# Mutating a nanobody against an HTH merR-type domain-containing protein

The target is a bacterial HTH merR-type domain-containing protein.

Target sequence: MIIINSQSINTIADAAKSLNVSAKTIKTYIQKGIIPRPDEIQYGIRTIQHYSEEYLENAHKTLEAYREKLKNEKLKLPKEPE

Starting nanobody, numbered sequentially along the chain: EVQLVESGGGLVQAGGSLRLSCAASGRTDDTYAMGWFRQAPGKERTFVARITLTLGTTYYADSVKGRFTISRDNAKNTVYLQMNSLKPEDTAIYYCAAWPFGSSSGEPNYWGQGTQVTVSS

Modelled complex:
Amino acid sequence: MIIINSQSINTIADAAKSLNVSAKTIKTYIQKGIIPRPDEIQYGIRTIQHYSEEYLENAHKTLEAYREKLKNEKLKLPKEPE
Amino acid sequence: EVQLVESGGGLVQAGGSLRLSCAASGRTDDTYAMGWFRQAPGKERTFVARITLTLGTTYYADSVKGRFTISRDNAKNTVYLQMNSLKPEDTAIYYCAAWPFGSSSGEPNYWGQGTQVTVSS
């Protein structure tokens, strides 16, 4: 967490801790569309990614859905005829 | 849209306890947090407590820290406010609120009808 314009900003390190994965995994999951992209804040010439409370809630929800989908695909039994 | 229904308000003596409940229905998957505000007579509505619905992160107003505990039961789409060590200044209408995904204001968009809590000295 860092402070920008008197606002607390969650960093990718904070998100990694929250999601219990590495920062590299977060970048991969974002690139693959598994979890959403964070909002960006412009600060001078820099663009800072803000992993907000709302973002973390959404990212946890989408990651849990992705993991459940993978689990169900591995455990899926053939459908019996009607 | 989300509908919020509070219950558990009432009259209690100072030092006593109450537990408020807020049941959510409708598109509850569109919200990321639920919480409580209160409005004393002649005062503005003020924040009391909030809990996030996936991570369970809690936030409290300074005036209630250590006395109030917010919790949730995701299976019932319900949040609870356990109010201990109640004081006469806790007397207010307590409103359940919900924060939707996609709101940039950081303010809740959904409100319950409110439940009266009265703490007598």

All structures and binding effects described here are computed predictions, and none is a laboratory measurement.

1. The first mutation is nanobody leucine 55 to lysine. This CDR2 leucine lies against the target's Leu56, Glu57 and His60, with its backbone hydrogen-bonded to Glu57. The mutation appears detrimental to predicted binding, so the starting design remains the parent sequence. The variant cannot be placed reliably, but a charged tip probably suits this partly nonpolar patch poorly.

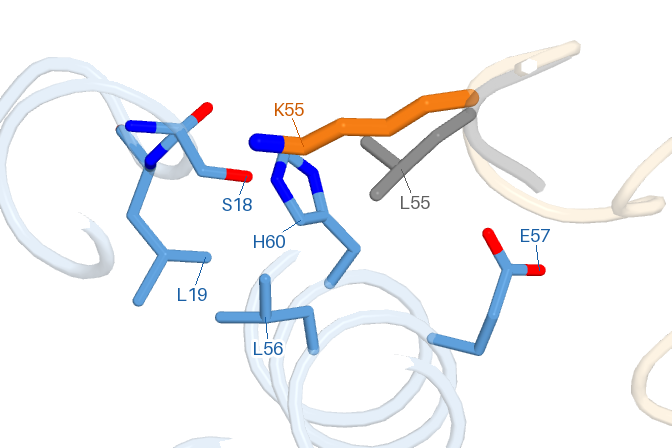
Leucine 55 to lysine overlaid on the parent pose, with the old side chain gray, the new one orange, and target residues including Leu56, Glu57 and His60 blue. These views use one predicted model apiece and draw its polar contacts as dashes; the discussion ignores those that don't recur across predictions.

2. This variant combines aspartate 29 to tyrosine, leucine 55 to tyrosine, tyrosine 59 to phenylalanine and glycine 102 to lysine. The backbones of Asp29 and Gly102 hydrogen-bond to target Lys61 and Glu54 respectively, Tyr59 bonds to target Glu53, and Leu55 covers its patch. The computed verdict is destabilizing for binding. With no dependable model of the complex, I cannot assign the loss to any one mutation.

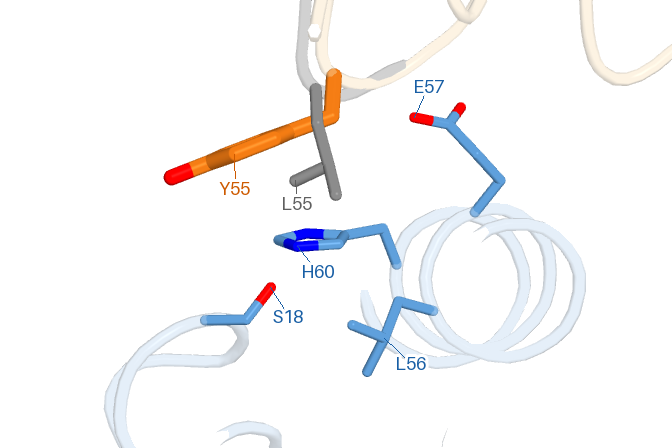
Leucine 55 to tyrosine, beside target Ser18, Leu56, Glu57 and His60.

3. Next come arginine 50 to asparagine and phenylalanine 101 to lysine. Arg50 forms a salt bridge with target Glu53, while Phe101 in CDR3 rests on target Glu54, Glu57 and Asn58. Against the target, the pair is predicted to be unfavorable. The new contacts are uncertain, and losing either the salt bridge or the ring's broad face could be responsible.

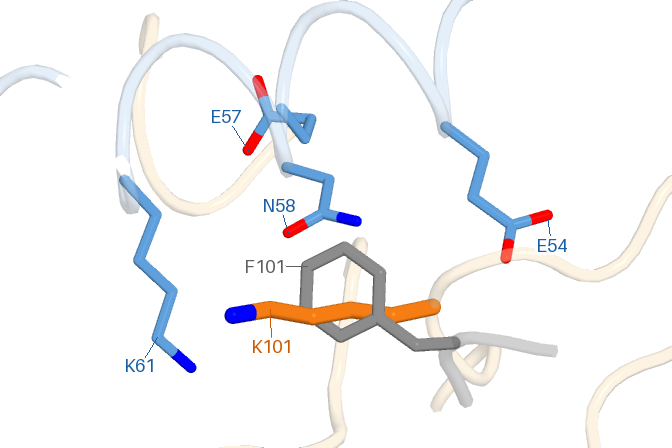
Phenylalanine 101 to lysine overlaid on the parent pose, with target Glu54, Glu57, Asn58 and Lys61.

4. Arginine 50 to serine changes only the CDR2 residue that pairs with target Glu53. It appears detrimental to modelled binding, and no clear binding orientation emerges. Serine is short and uncharged, so I infer that this parent sequence depends on a positive charge reaching Glu53.

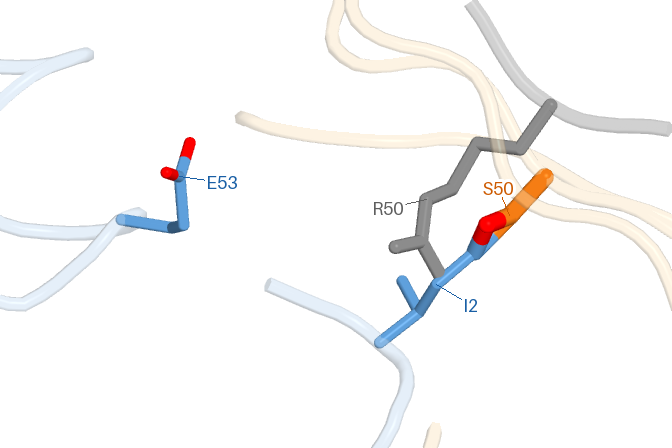
Arginine 50 to serine, with target Ile2 and Glu53.

5. Threonine 54 to arginine comes with glycine 106 to asparagine. Thr54 in CDR2 hydrogen-bonds to target Glu57 through both backbone and side chain and touches His60; Gly106 in CDR3 has no lasting contact. The predicted verdict is stabilizing, and this variant becomes the parent sequence. Arg54 keeps the backbone bond and stretches along target Glu57, His60 and Lys61, while nanobody Leu55 trades its packing against Glu57 for Ser18. Asn106 stays free of the target. The arginine's wider coverage may outweigh its closeness to the like charge of Lys61, though neither mutation is tested alone.

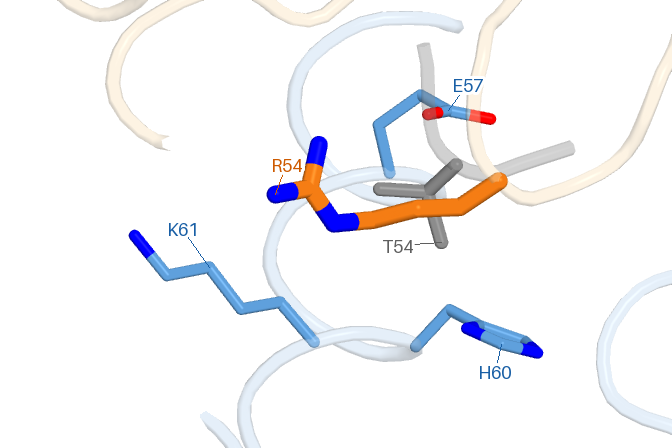
Threonine 54 to arginine, with target Glu57, His60 and Lys61.

6. Here the mutations are tyrosine 32 to phenylalanine, leucine 53 to threonine, glycine 56 to serine and phenylalanine 101 to histidine. Tyr32 in CDR1 lies across target Glu53, Glu54 and Glu57. Leu53 bonds to Glu57 through its backbone, Gly56 grazes it, and Phe101 covers it along with Glu54 and Asn58. The set is predicted to be strongly unfavorable. Altering both rings may disturb their fit on the acidic helix, but there is no trustworthy structure to check.

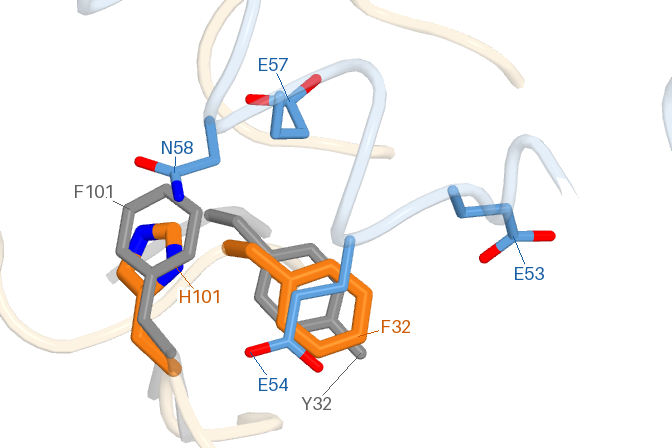
Tyrosine 32 to phenylalanine and phenylalanine 101 to histidine, with target Glu53, Glu54, Glu57 and Asn58.

7. Threonine 57 to arginine alters a CDR2 residue with no persistent target contact. It appears highly detrimental to predicted binding, and the complex is poorly defined. Lost contacts cannot explain this; perhaps the long side chain lacks room among its present neighbors.

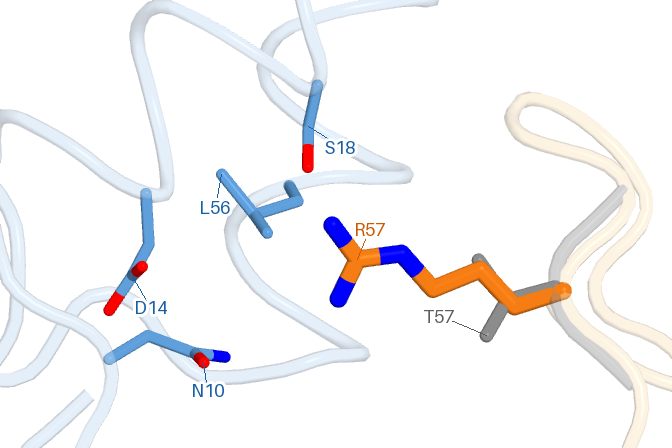
Threonine 57 to arginine overlaid on the parent pose, with target Asn10, Asp14, Ser18 and Leu56.

8. Alanine 33 to methionine enlarges a CDR1 residue that does not consistently reach the target. The computed verdict is strongly destabilizing for binding, with no settled orientation for the nanobody. Crowding in this parent sequence is plausible, though the contacts offer no explanation.

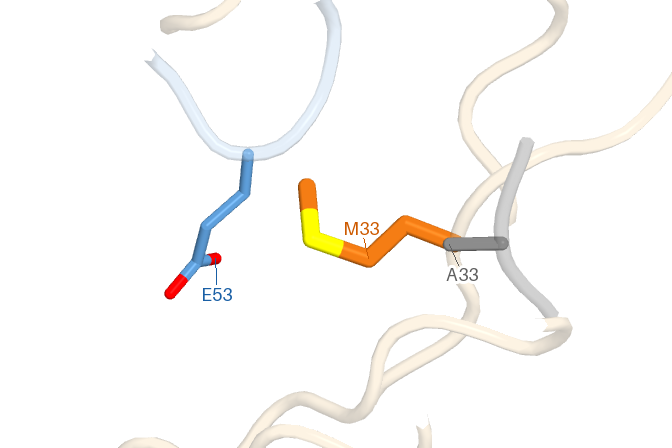
Alanine 33 to methionine, with target Glu53.

9. Tyrosine 32 to leucine is paired with arginine 50 to serine. Both original residues meet target Glu53, and the tyrosine also spans Glu54 and Glu57. The prediction is strongly unfavorable, and the interface is unresolved. Ser50 already carries a penalty alone in variant 4, so the leucine's share is unknown.

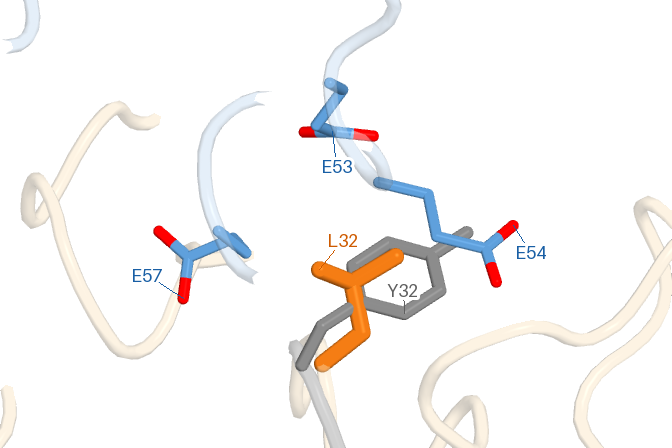
Tyrosine 32 to leucine overlaid on the parent pose, with target Glu53, Glu54 and Glu57.

10. Aspartate 29 to glutamate lengthens the CDR1 residue whose backbone bonds to target Lys61. It appears inconsequential for predicted binding and is not kept. Glu29 only brushes the lysine, which suggests that the hydrogen bond contributes little.

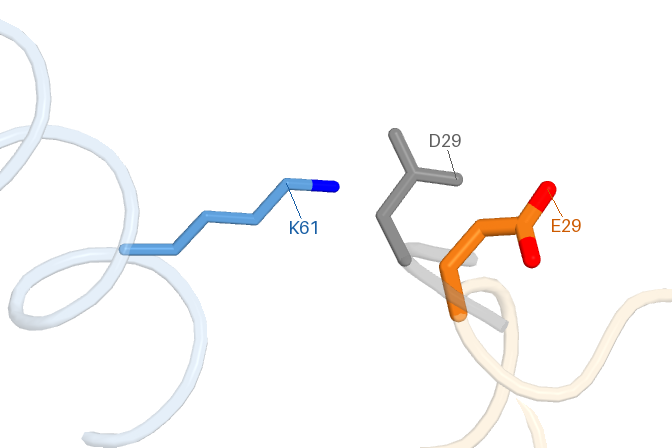
Aspartate 29 to glutamate, with target Lys61.

11. Tyrosine 59 to threonine replaces a CDR2 side chain that leans on target Glu53 and hydrogen-bonds to it. The modelled verdict is stabilizing for binding, and Thr59 enters the parent sequence. It makes only a glancing contact with Glu53, so direct interactions do not explain the gain. A smaller residue may relieve crowding around that glutamate.

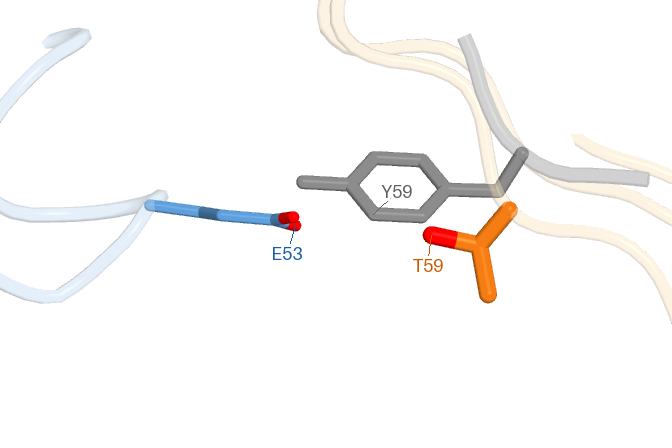
Tyrosine 59 to threonine, with target Glu53.

12. Proline 100 to valine changes a CDR3 residue that just reaches target Glu54. The predicted effect on binding is favorable, and Val100 is carried forward. Its contact is as marginal as the proline's. My guess is that releasing the proline's backbone constraint lets neighboring Phe101 and Gly102 settle more comfortably.

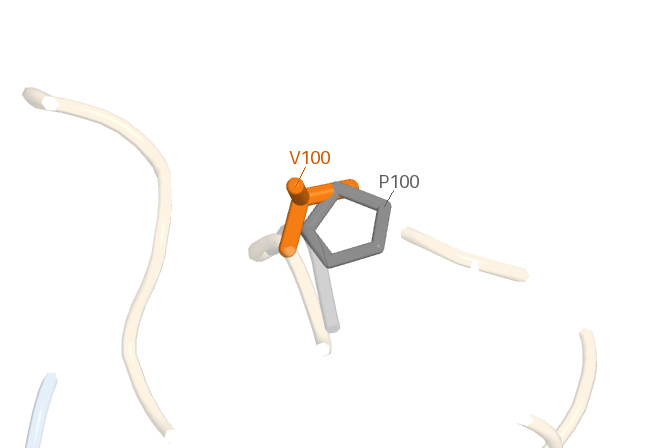
Proline 100 to valine, with no target residue near enough to draw.

13. This variant carries tyrosine 32 to lysine, leucine 53 to alanine, leucine 55 to methionine and threonine 59 to histidine. Tyr32 now rests on target Glu54 and Glu57, and Leu55 on target Ser18, Leu56 and His60. Both nanobody leucines bond to Glu57 through the backbone, and Thr59 skims target Glu53. The combination appears highly detrimental to computed binding and yields no reliable complex. Losing the ring at 32 is one possible cause among several.

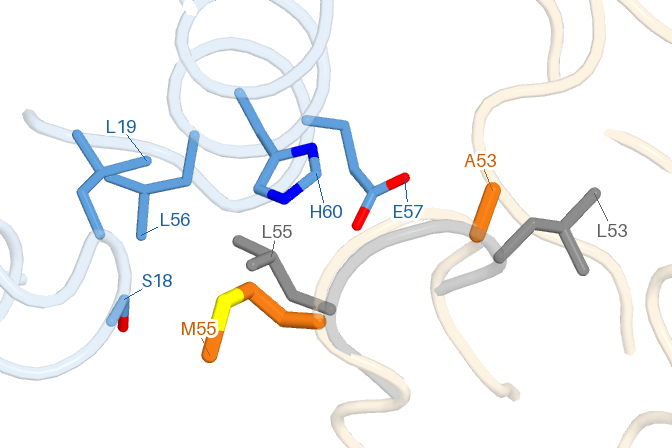
Leucine 55 to methionine and leucine 53 to alanine overlaid on the parent pose, with target Ser18, Leu56, Glu57 and His60.

14. Aspartate 29 to glutamate returns with leucine 55 to isoleucine, involving the backbone bond to target Lys61 and the patch of target Ser18, Leu56 and His60. The predicted verdict is neutral, and the parent sequence stands. Glu29 again scarcely meets Lys61, while Ile55 reproduces the leucine's packing and its backbone bond to target Glu57. The patch seems to accept either branched aliphatic side chain.

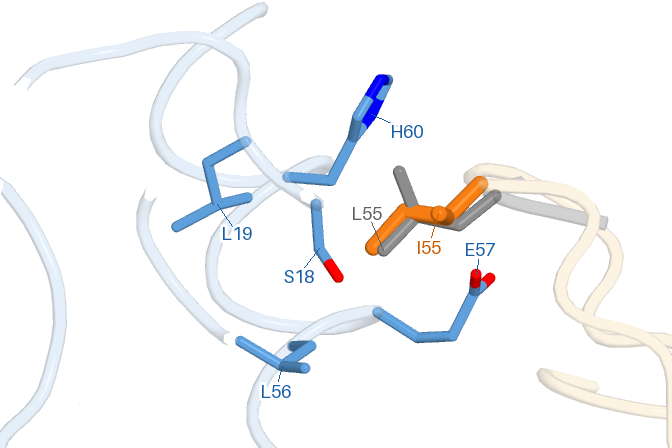
Leucine 55 to isoleucine, with target Ser18, Leu56, Glu57 and His60.

15. Alanine 33 to methionine and threonine 57 to arginine are combined with phenylalanine 101 to tyrosine and asparagine 109 to serine. Ala33 and Asn109 have no stable contacts, Thr57 now grazes target Glu53, and Phe101 covers target Glu54, Glu57 and Asn58. The prediction is favorable, and all four join the parent sequence. Met33 and Tyr32 press against Glu53. Arg57 forms a salt bridge with it, lies against target Leu56, and hydrogen-bonds to target Asn10 and Ser18. Tyr101 keeps the ring's contacts, and Ser109 makes no steady ones. Meanwhile, Arg50 loses its salt bridge and Asp29 its backbone bond, so Arg57 apparently takes over as the partner of Glu53. Met33 and Arg57 each fare very badly alone in an earlier parent sequence. The smaller Thr59 may have made room, or they may need each other or another of the changes.

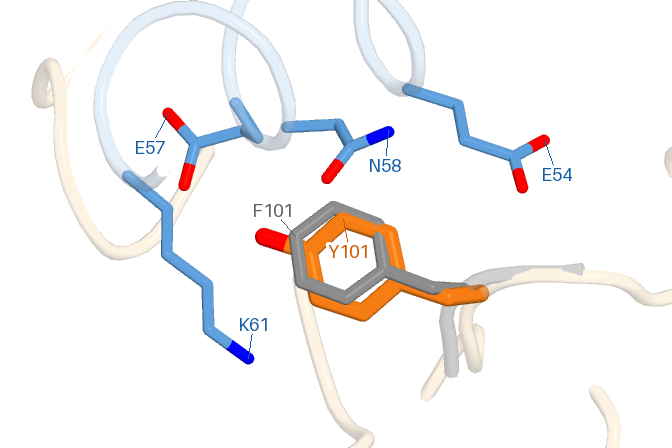
Phenylalanine 101 to tyrosine, with target Glu54, Glu57, Asn58 and Lys61.

16. The next set is tyrosine 32 to arginine, arginine 54 to glutamine, valine 100 to histidine and glycine 102 to histidine. Tyr32 spans the target's glutamate cluster, and Arg54 runs along target Glu57, His60 and Lys61, now with a salt bridge to Glu64. Val100 brushes target Glu54, to which the Gly102 backbone bonds. The set appears highly detrimental to predicted binding, leaving no credible pose. The lost ring, the lost salt bridge and the added bulk in CDR3 could each contribute.

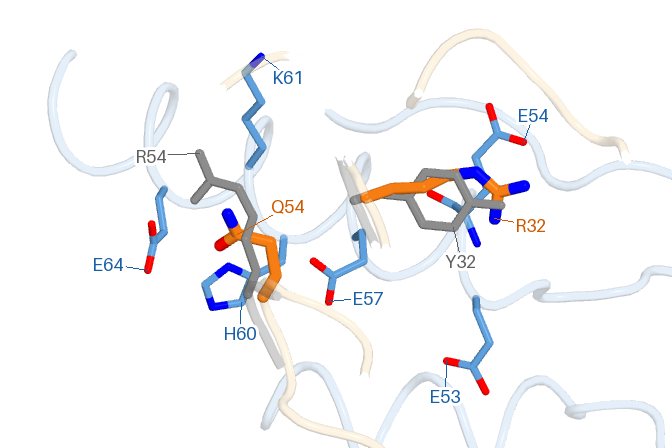
Arginine 54 to glutamine and tyrosine 32 to arginine overlaid on the parent pose, with target Glu53, Glu54, Glu57, His60, Lys61 and Glu64.

17. Tyrosine 101 to phenylalanine comes with glutamate 107 to arginine, both in CDR3. Tyr101 sits on target Glu54, Glu57 and Asn58, while Glu107 has no regular partner on the target. The computed verdict is neutral for binding, so neither is kept. Phe101 packs as the tyrosine does, and Arg107 stays unengaged. Target Glu57 gains a salt bridge with nanobody Arg54 and loses its bond to the Leu53 backbone. The hydroxyl at 101 therefore looks dispensable.

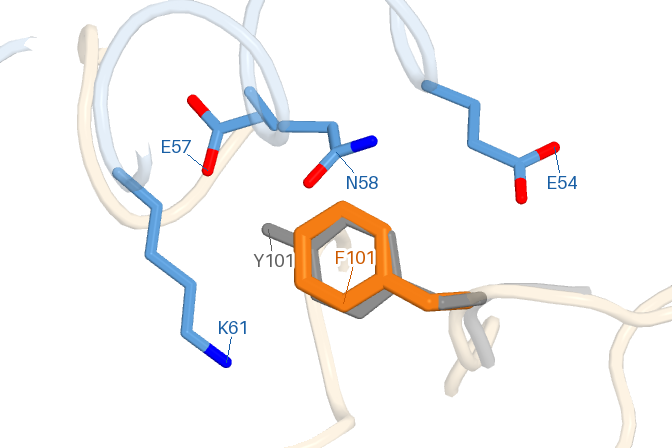
Tyrosine 101 to phenylalanine, with target Glu54, Glu57, Asn58 and Lys61.

The best design overall is variant 15, which is predicted to bind far better than the start, with moderate confidence in its interface. It carries Met33, Arg54, Arg57, Thr59, Val100, Tyr101, Asn106 and Ser109.

Final sequence: EVQLVESGGGLVQAGGSLRLSCAASGRTDDTYMMGWFRQAPGKERTFVARITLRLGRTTYADSVKGRFTISRDNAKNTVYLQMNSLKPEDTAIYYCAAWVYGSSSNEPSYWGQGTQVTVSS

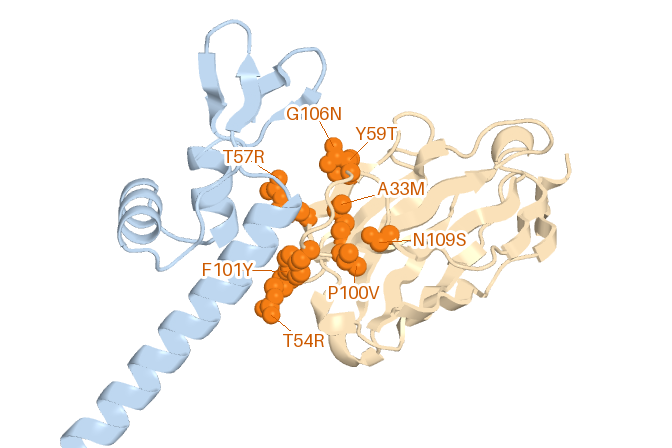
The whole final complex, with the target pale blue, the nanobody pale orange, and side chains that differ from the start as orange spheres.

The predictions favor a binder built around the target's acidic helix face of Glu53, Glu54 and Glu57. CDR2 holds Glu57 through Thr52 and the backbone of residues 53 to 55, while the Gly102 backbone holds Glu54. Glu53 seems to need an arginine, supplied first from nanobody position 50 and later from 57, with Met33 packing alongside. Another arginine at 54 reaches along the helix to target Glu64. The favored designs keep tyrosine at 32, phenylalanine or tyrosine at 101, and leucine or isoleucine at 55 against target Ser18, Leu56 and His60. Threonine at 59 and valine at 100 help, probably indirectly.

The predictions argue against lysine at 55 and against removing Arg50 while it is the arginine that pairs with Glu53. Every variant that replaces Tyr32 or Gly102, or puts lysine or histidine at 101, also does worse, though always alongside other mutations. Adding positive charge is not enough on this acidic surface, and large side chains at 33 and 57 are favored only in combination with other changes.